A helical minibinder against translation initiation factor 1A 1

The surface that the binder covers on translation initiation factor 1A 1 from Halobacterium salinarum is made mostly of β-strands and neighbouring loops. Arginine and lysine side chains occupy one part of it, acidic side chains cluster in another, and a loop presents two tryptophans.

Target sequence: MSDDGGGRKNLRMPEDDEVFAEVTDMLGANRVQVRCADGEERTARIPGRMQKRIWIREDDIVLVEPWDWQDDKADVTWRYEKSDADQLREEGHIE

Starting binder, 83 residues: SEEERLIRRLSRRFDRVVENPDEESYEELEAEDPDLQEKLRWEMEDARRKLSPAEMRAMAARLRRNSVRIIRRHLRRKAAEAQ

The predicted pose of the binder on its target:
Amino acid sequence: MSDDGGGRKNLRMPEDDEVFAEVTDMLGANRVQVRCADGEERTARIPGRMQKRIWIREDDIVLVEPWDWQDDKADVTWRYEKSDADQLREEGHIE
Amino acid sequence: SEEERLIRRLSRRFDRVVENPDEESYEELEAEDPDLQEKLRWEMEDARRKLSPAEMRAMAARLRRNSVRIIRRHLRRKAAEAQ
Repeated sequence: MSDDGGGRKNLRMPEDDEVFAEVTDMLGANRVQVRCADGEERTARIPGRMQKRIWIREDDIVLVEPWDWQDDKADVTWRYEKSDADQLREEGHIE
Repeated sequence: SEEERLIRRLSRRFDRVVENPDEESYEELEAEDPDLQEKLRWEMEDARRKLSPAEMRAMAARLRRNSVRIIRRHLRRKAAEAQ
């Protein structure tokens, strides 16, 4: 019966090769440890193209693309603002 | 096509790093795609610390077998972010 969709913005959703993740540790050198929605923990890098535009911190919700040649590594592809992450939780897309 | 020529060129430079990870091979790849070079350098340096020589050879062979697919996926992501 809920009608919360009317004022909400459409959030970026993962593409087929992306997964939601939570940043659990900052590792330096533009790398972070992440806990991914598929149950895996990975070390993710923040690609140079993103480093100029975003500031990633512990507990942020991100999208990552696991490397197809090394599944325990990934690239960060998107960072959600806190309010957007809260909306994802409310809508049931993440914990 | 122009895209296919880029993929082949990048794949050759990728394969050169995998076969011989030295400053020249890294520089050649970086000149074409700095982001891809950073990614591959991380993997190669990580592997050197963790893997035996035999495991390194197996990893290198696997990467070379898949380099075209890896590059194609990389370029698709790069193009998507530019839009």

The binder's third helix lies across the target's Arg45, Trp67 and Lys73, while its fourth helix reaches the acidic group around target Asp17, Glu65 and Asp68. Both helices touch target Trp69. All structures and binding effects described here are computed, and none is measured. Each trial makes one or more replacements in the running best, which at first is the starting binder, and is judged against it.

1. W42Q replaces a tryptophan in the binder's third helix that rests against target Arg31, Thr43, Arg45, Trp67 and Lys73. The variant is far inferior by the score, and no reliable bound arrangement emerges. A broad indole ring can cover both an aromatic neighbour and the long stems of basic side chains, and the smaller, polar glutamine probably cannot fill that role.

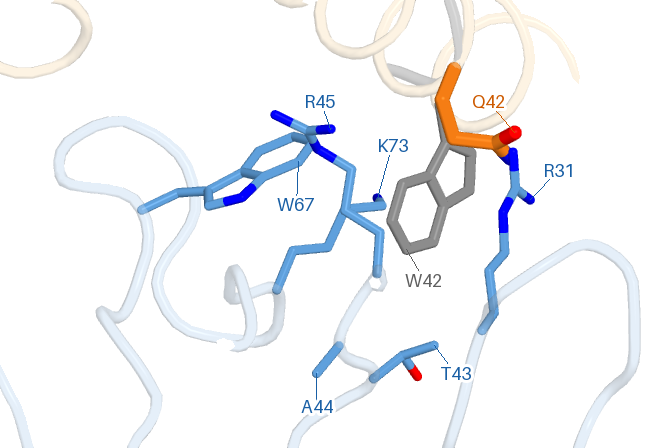
W42Q laid onto the earlier pose, with the old side chain gray, the new one orange, and target residues including Arg31, Arg45, Trp67 and Lys73 blue. Each close-up shows one of several predicted models, with close polar atoms joined by dashes; some don't hold up in repeat predictions, and the text doesn't count them.

2. I70V/R77Q alters the fourth helix, where binder Ile70 touches target Trp69 and binder Arg77 forms salt bridges with target Glu15, Glu18 and Glu65. The modelled interaction gets much weaker, leaving the binder's placement uncertain. Lost nonpolar bulk, lost positive charge or both could be responsible, since this trial does not separate them.

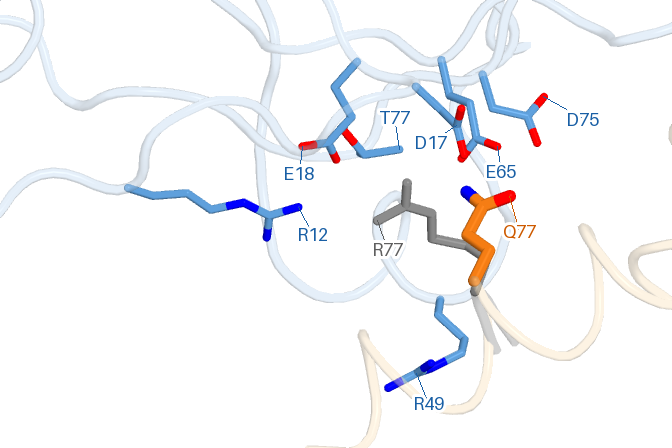
R77Q among target residues including Arg12, Asp17, Glu18 and Glu65.

3. D35F puts an aromatic ring in place of a third-helix aspartate that pairs with target Arg45 and Arg49. By the score the result is greatly inferior, and the complex cannot be modelled with confidence. Phenylalanine offers these arginines no countercharge, and its bulk may also be hard to accommodate.

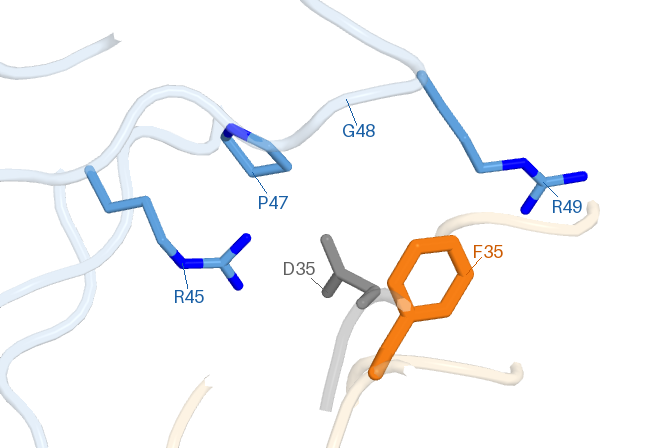
D35F beside target Arg45, Pro47, Gly48 and Arg49.

4. D15N/M59K changes binder Asp15 in the first helix and Met59 in the fourth, neither of which has a lasting contact with the target. The modelled interaction gets stronger, and both replacements are carried forward. Binder Lys59 now hydrogen-bonds to target Gln70, while Asn15 stays unengaged. Binder Arg73 loses a hydrogen bond to the backbone of target Pro66, and binder Arg77 its bridge to target Glu15. The new hydrogen bond is a plausible source of the gain, although neither replacement is tested alone.

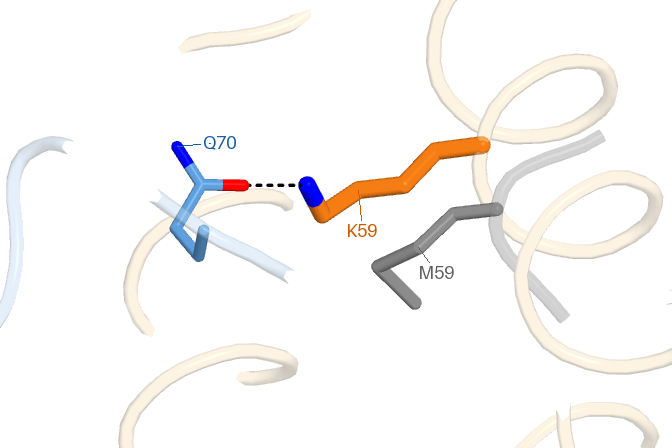
M59K next to target Gln70.

5. D46K reverses the charge of a third-helix aspartate that lies against target Lys73 and forms a salt bridge with it. This design is far inferior by the score and has no dependable docked position. The likely cause is that an attractive pair becomes two neighbouring positive charges.

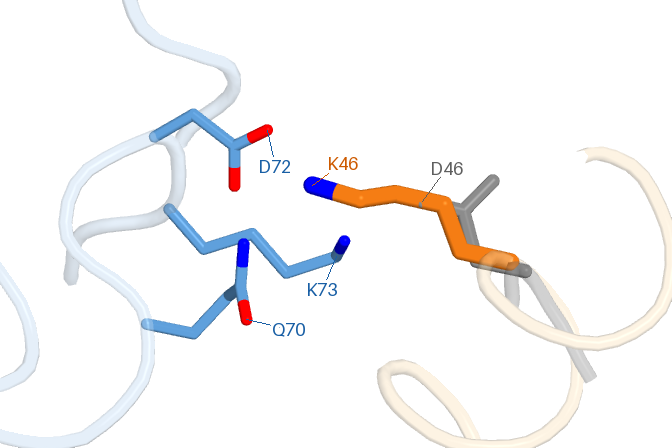
D46K laid onto the earlier pose, near target Gln70, Asp72 and Lys73.

6. W42D exchanges the binder tryptophan seated among target Arg31, Thr43, Arg45, Trp67 and Lys73 for a small acid. A much weaker modelled interaction follows, with no trustworthy pose. Although aspartate complements the surrounding positive charge, it fails as glutamine does, which suggests that this site needs a large packing surface.

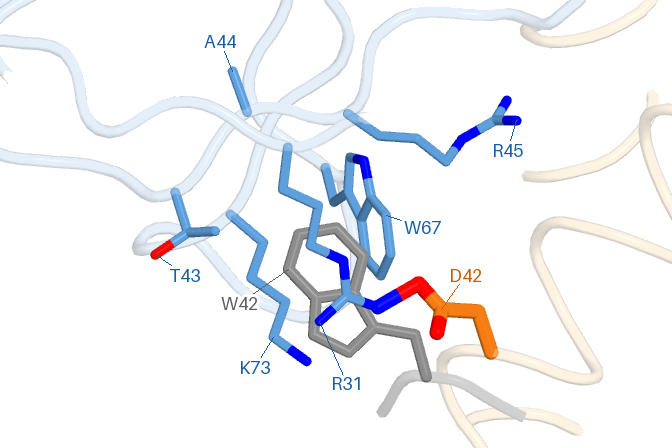
W42D amid target residues including Arg31, Arg45, Trp67 and Lys73.

7. I70V, now on its own, trims one carbon from the binder isoleucine that touches target Trp69. The variant proves far inferior by the score. Valine still touches that ring, and the binder even gains contacts, from Glu43 to target Trp67 and from Arg73 to the backbone of target Pro66. These contacts do not explain the loss, though a looser fit against the tryptophan is possible.

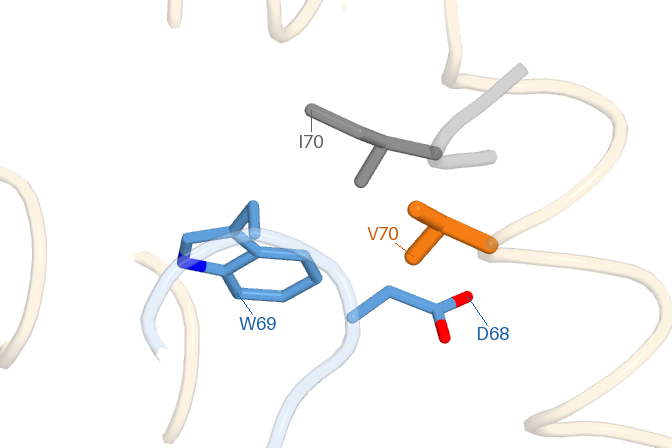
I70V beside target Asp68 and Trp69.

8. E43D shortens a third-helix glutamate that leans on target Trp69 and Gln70, pairs with target Lys73 and sits near the like charge of target Asp72. The design is superior by the score and becomes the running best. Binder Asp43 keeps the salt bridge, touches target Trp67 and Trp69, and hydrogen-bonds to the latter. The shorter side chain seems to place its carboxylate better, away from the target's neighbouring acid.

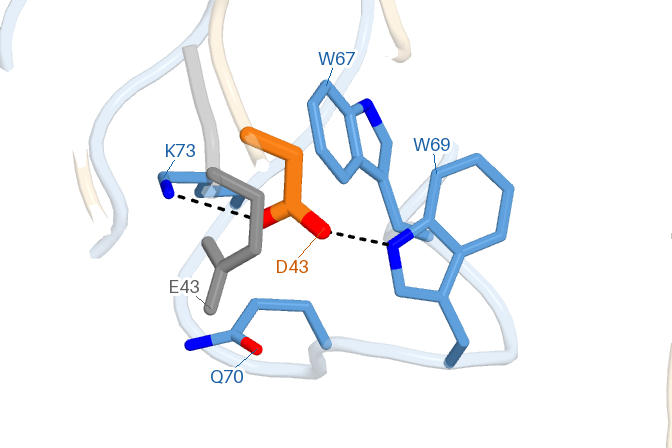
E43D with target Trp67, Trp69, Gln70 and Lys73.

9. S11A removes the hydroxyl from a serine in the binder's first helix that makes no consistent target contact. The modelled interaction is essentially unchanged, and the replacement is not kept. Alanine is likewise out of contact, which fits a small change away from the interface.

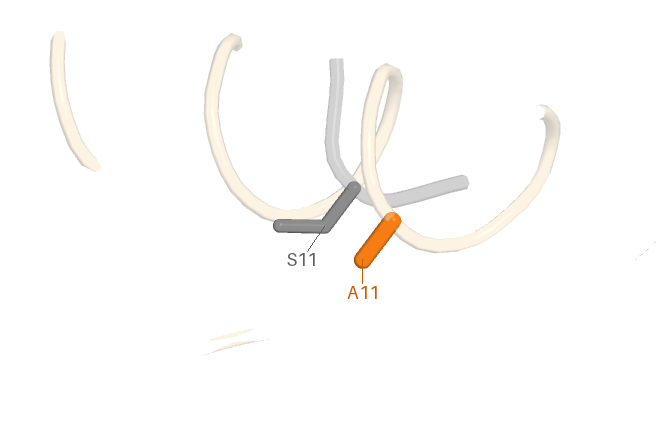
S11A, with no target residue near enough to draw.

10. D43I puts a branched hydrocarbon in place of the binder aspartate that touches target Trp67, hydrogen-bonds to target Trp69 and pairs with target Lys73. The modelled interaction weakens sharply. Isoleucine contacts both tryptophans and target Gln70 but makes neither polar link. Binder Phe14 and Leu40 now reach target Trp69, yet binder Arg73 loses its bridges to target Asp17 and Glu65, and binder Lys50 approaches target Lys73. The packing that isoleucine offers apparently does not repay these costs.

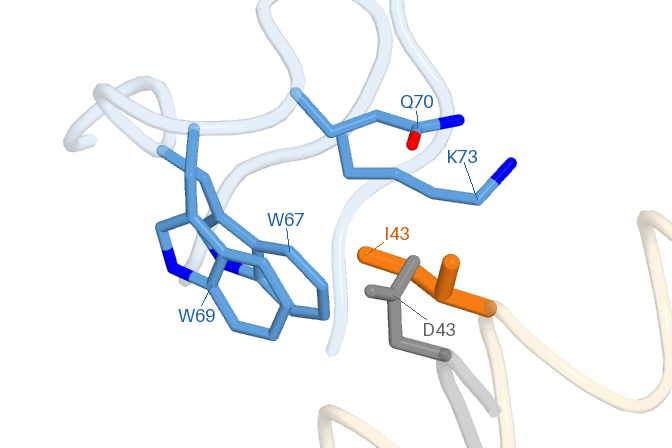
D43I with target Trp67, Trp69, Gln70 and Lys73.

11. K39S/E81R changes both contact helices. Binder Lys39 lies along target Arg45, Trp67 and Trp69 and pairs with target Asp75, while binder Glu81 pairs with target Arg49. By the score, the combination is far inferior. Ser39 still touches the tryptophans and hydrogen-bonds to target Arg45, but has no salt bridge. Arg81 bridges to target Glu65 while sitting near the like charge of target Arg49, and binder Asp35 loses its bridge to target Arg45. Either replacement could account for the decline.

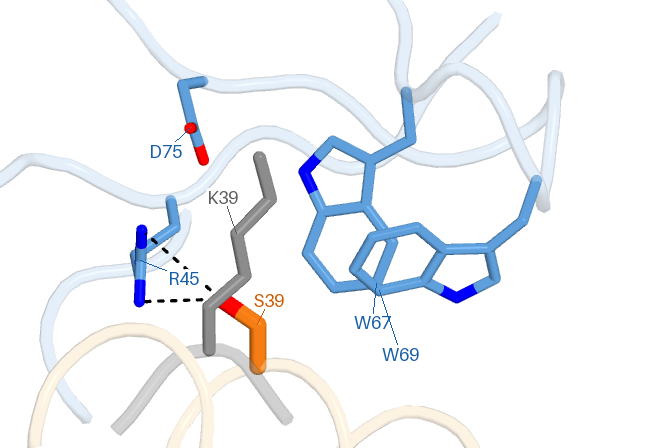
K39S near target Arg45, Trp67, Trp69 and Asp75.

12. K39A/W42F shrinks two binder side chains a helical turn apart. Both touch target Arg45 and Trp67; the lysine also reaches target Trp69 and Asp75, and the tryptophan target Arg31, Thr43 and Lys73. The modelled interaction becomes much weaker, and no convincing complex forms in the prediction. Too much packing surface is probably lost, though the effect of phenylalanine alone is unknown.

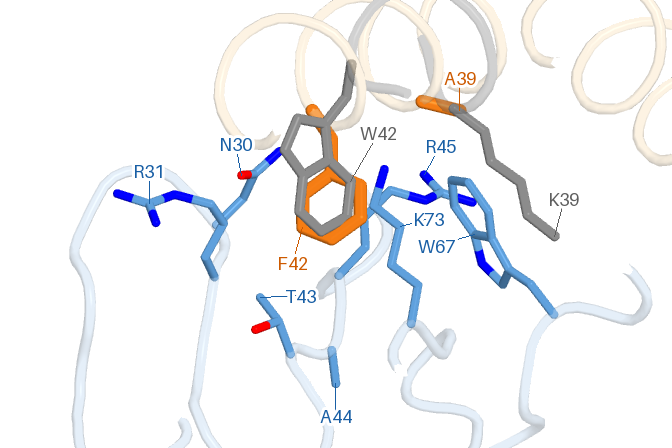
K39A/W42F with target residues including Arg31, Arg45, Trp67 and Lys73.

13. R77K keeps the charge of a fourth-helix arginine that now bridges to target Asp17, Glu18 and Glu65, touches target Thr77 and lies near target Arg12. The variant is superior by the score and is carried forward. Binder Lys77 retains the bridges to target Asp17 and Glu65 and is no longer close to Arg12, while binder Asp43 shifts some packing from target Trp69 to Gln70. Relief of repulsion may outweigh the contacts given up.

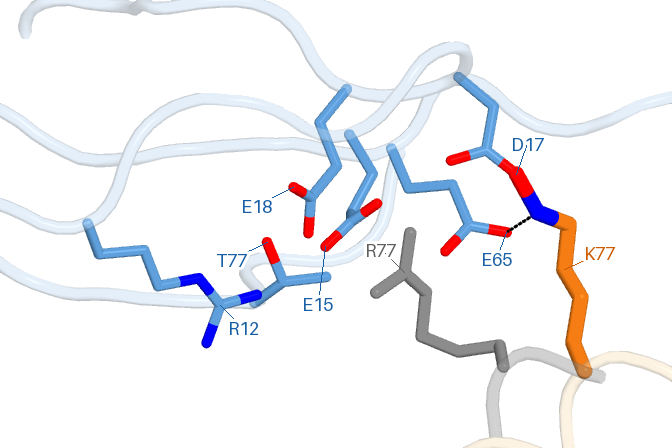
R77K among target residues including Arg12, Asp17, Glu18 and Glu65.

14. E30F replaces a glutamate in the binder's second helix that has no stable target contact. The modelled interaction gets weaker. Phenylalanine does not engage the target either, but contacts along the third helix change: binder Asp35 trades target Arg45 for Arg49, binder Glu38 gains a hydrogen bond to the backbone of target Gly48, and binder Trp42 leaves target Thr43. The effect appears indirect, and its cause is unclear.

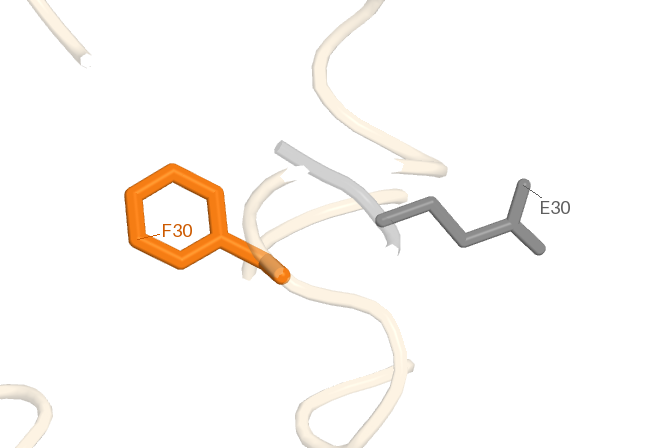
E30F, with the old binder laid onto the new pose and no target residue near enough to draw.

15. E38I/K77L makes two charged binder residues nonpolar: Glu38, which pairs with target Arg45, and Lys77, which pairs with target Asp17 and Glu65. The outcome is a design far inferior by the score. Ile38 has no regular partner, and Leu77 merely rests against target Glu65. The loss of salt bridges on both helices is the likely reason, with the share of each unresolved.

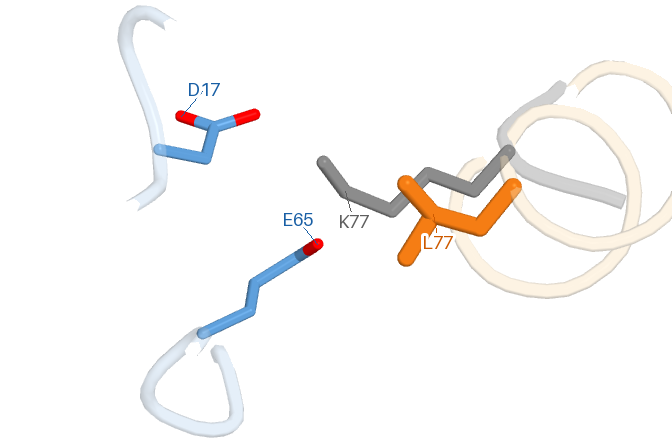
K77L beside target Asp17 and Glu65.

16. D43F/K77R replaces binder Asp43, which engages target Trp67, Trp69, Gln70 and Lys73, and restores arginine where binder Lys77 pairs with target Asp17 and Glu65. The score is about level, so the running best stands. Phe43 lies against both target tryptophans and Gln70, Arg77 regains target Glu18 along with its closeness to target Arg12, and binder Lys59 adds a hydrogen bond to the backbone of target Trp69. Since arginine is the poorer choice in trial 13, aromatic packing may make up for the lost aspartate in a way that isoleucine cannot.

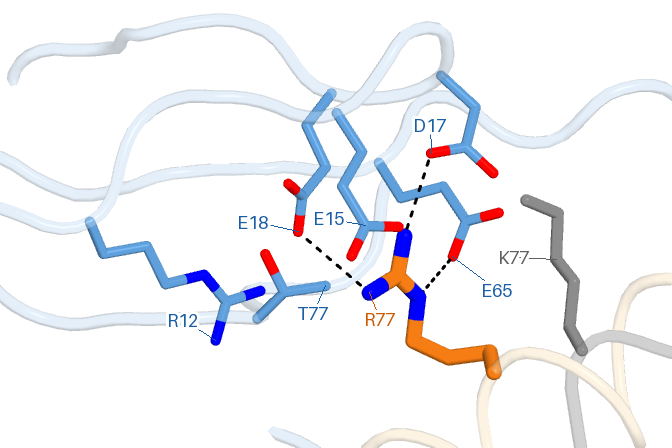
K77R among target residues including Arg12, Asp17, Glu18 and Glu65.

17. K39Y introduces a ring where the binder's lysine runs along target Arg45, Trp67 and Trp69, despite sharing the arginine's charge. The modelled interaction gets far weaker, and the binder finds no well-defined position. A rigid, wide tyrosine may not fit a space that suits a slender, flexible chain.

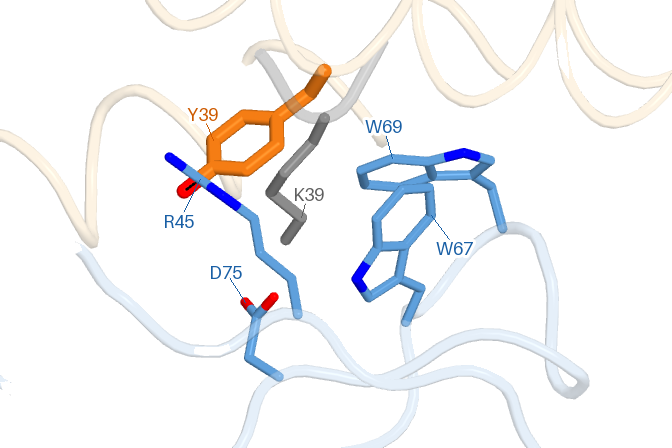
K39Y near target Arg45, Trp67, Trp69 and Asp75.

18. K39E/D43N reverses the charge of that same binder lysine beside target Arg45 and neutralizes the binder aspartate paired with target Lys73. This pair is greatly inferior by the score and yields no reliable pose. Asparagine cannot keep the salt bridge, and glutamate may be repelled by target Asp75, but the two effects cannot be told apart.

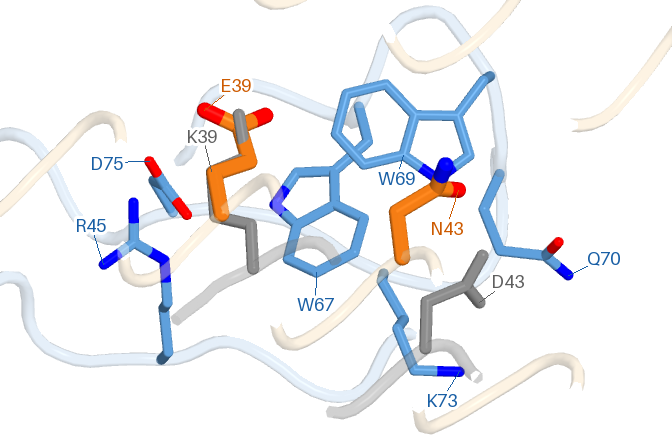
K39E/D43N laid onto the earlier pose, with target residues including Arg45, Trp69, Lys73 and Asp75.

19. K39D places a short acid where binder Lys39 contacts target Arg45, Trp67 and Trp69. The modelled interaction is much weaker, and the bound geometry is left in doubt. An acid might seem a natural partner for the arginine, but aspartate lacks lysine's long hydrocarbon stem and would also lie near target Asp75. Both the shape and the charge of lysine may therefore matter.

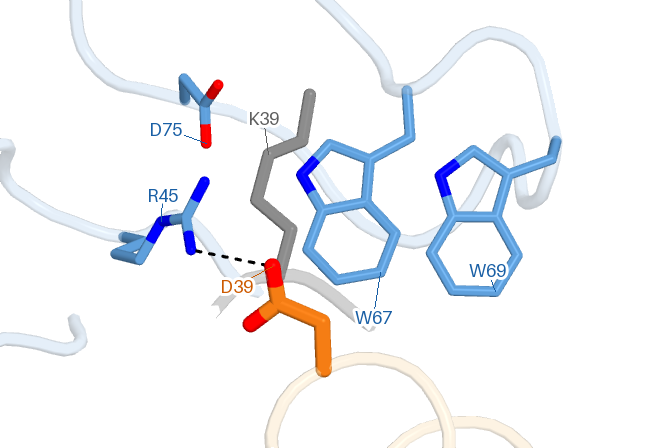
K39D near target Arg45, Trp67, Trp69 and Asp75.

The overall best is the design from trial 13, which carries D15N/E43D/M59K/R77K. It is far superior to the starting binder by the score, and its interface is predicted with confidence.

Final sequence: SEEERLIRRLSRRFNRVVENPDEESYEELEAEDPDLQEKLRWDMEDARRKLSPAEMRAKAARLRRNSVRIIRRHLRKKAAEAQ

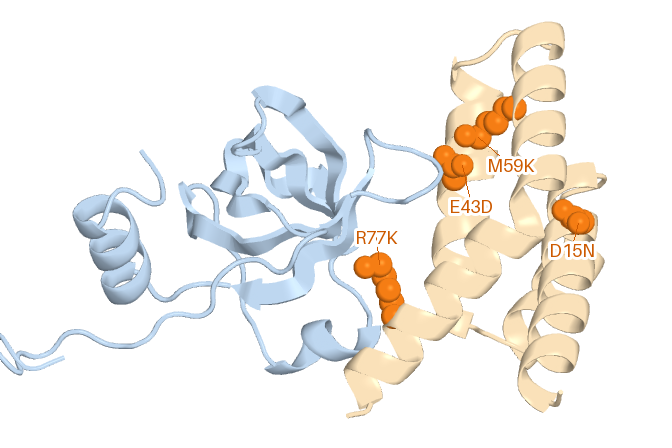
The whole final complex, with the target pale blue, the binder pale orange and the side chains of D15N/E43D/M59K/R77K as orange spheres.

The predictions favor a binder that fits closely around the target's Arg45, Trp67 and Trp69. On the binder, that means a broad tryptophan at position 42, a long, flexible lysine at 39 and isoleucine at 70. At binder position 43, aspartate is preferred to glutamate or isoleucine, and phenylalanine appears tolerated, though it is seen only alongside another replacement.

Around this core, the predictions favor matching charges. Binder Asp35, Glu38 and Asp46 face the target's Arg45 and Lys73, while binder Arg69, Arg73 and Lys77 face its Asp17, Glu65 and Asp68, although those two binder arginines are never varied. Lysine does better than arginine at binder position 77, and binder Lys59 may help through target Gln70. The changes to avoid are small polar residues in place of the binder's tryptophan, an acid or tyrosine at position 39, even a slight trimming at 70, and the removal or reversal of the surrounding paired charges.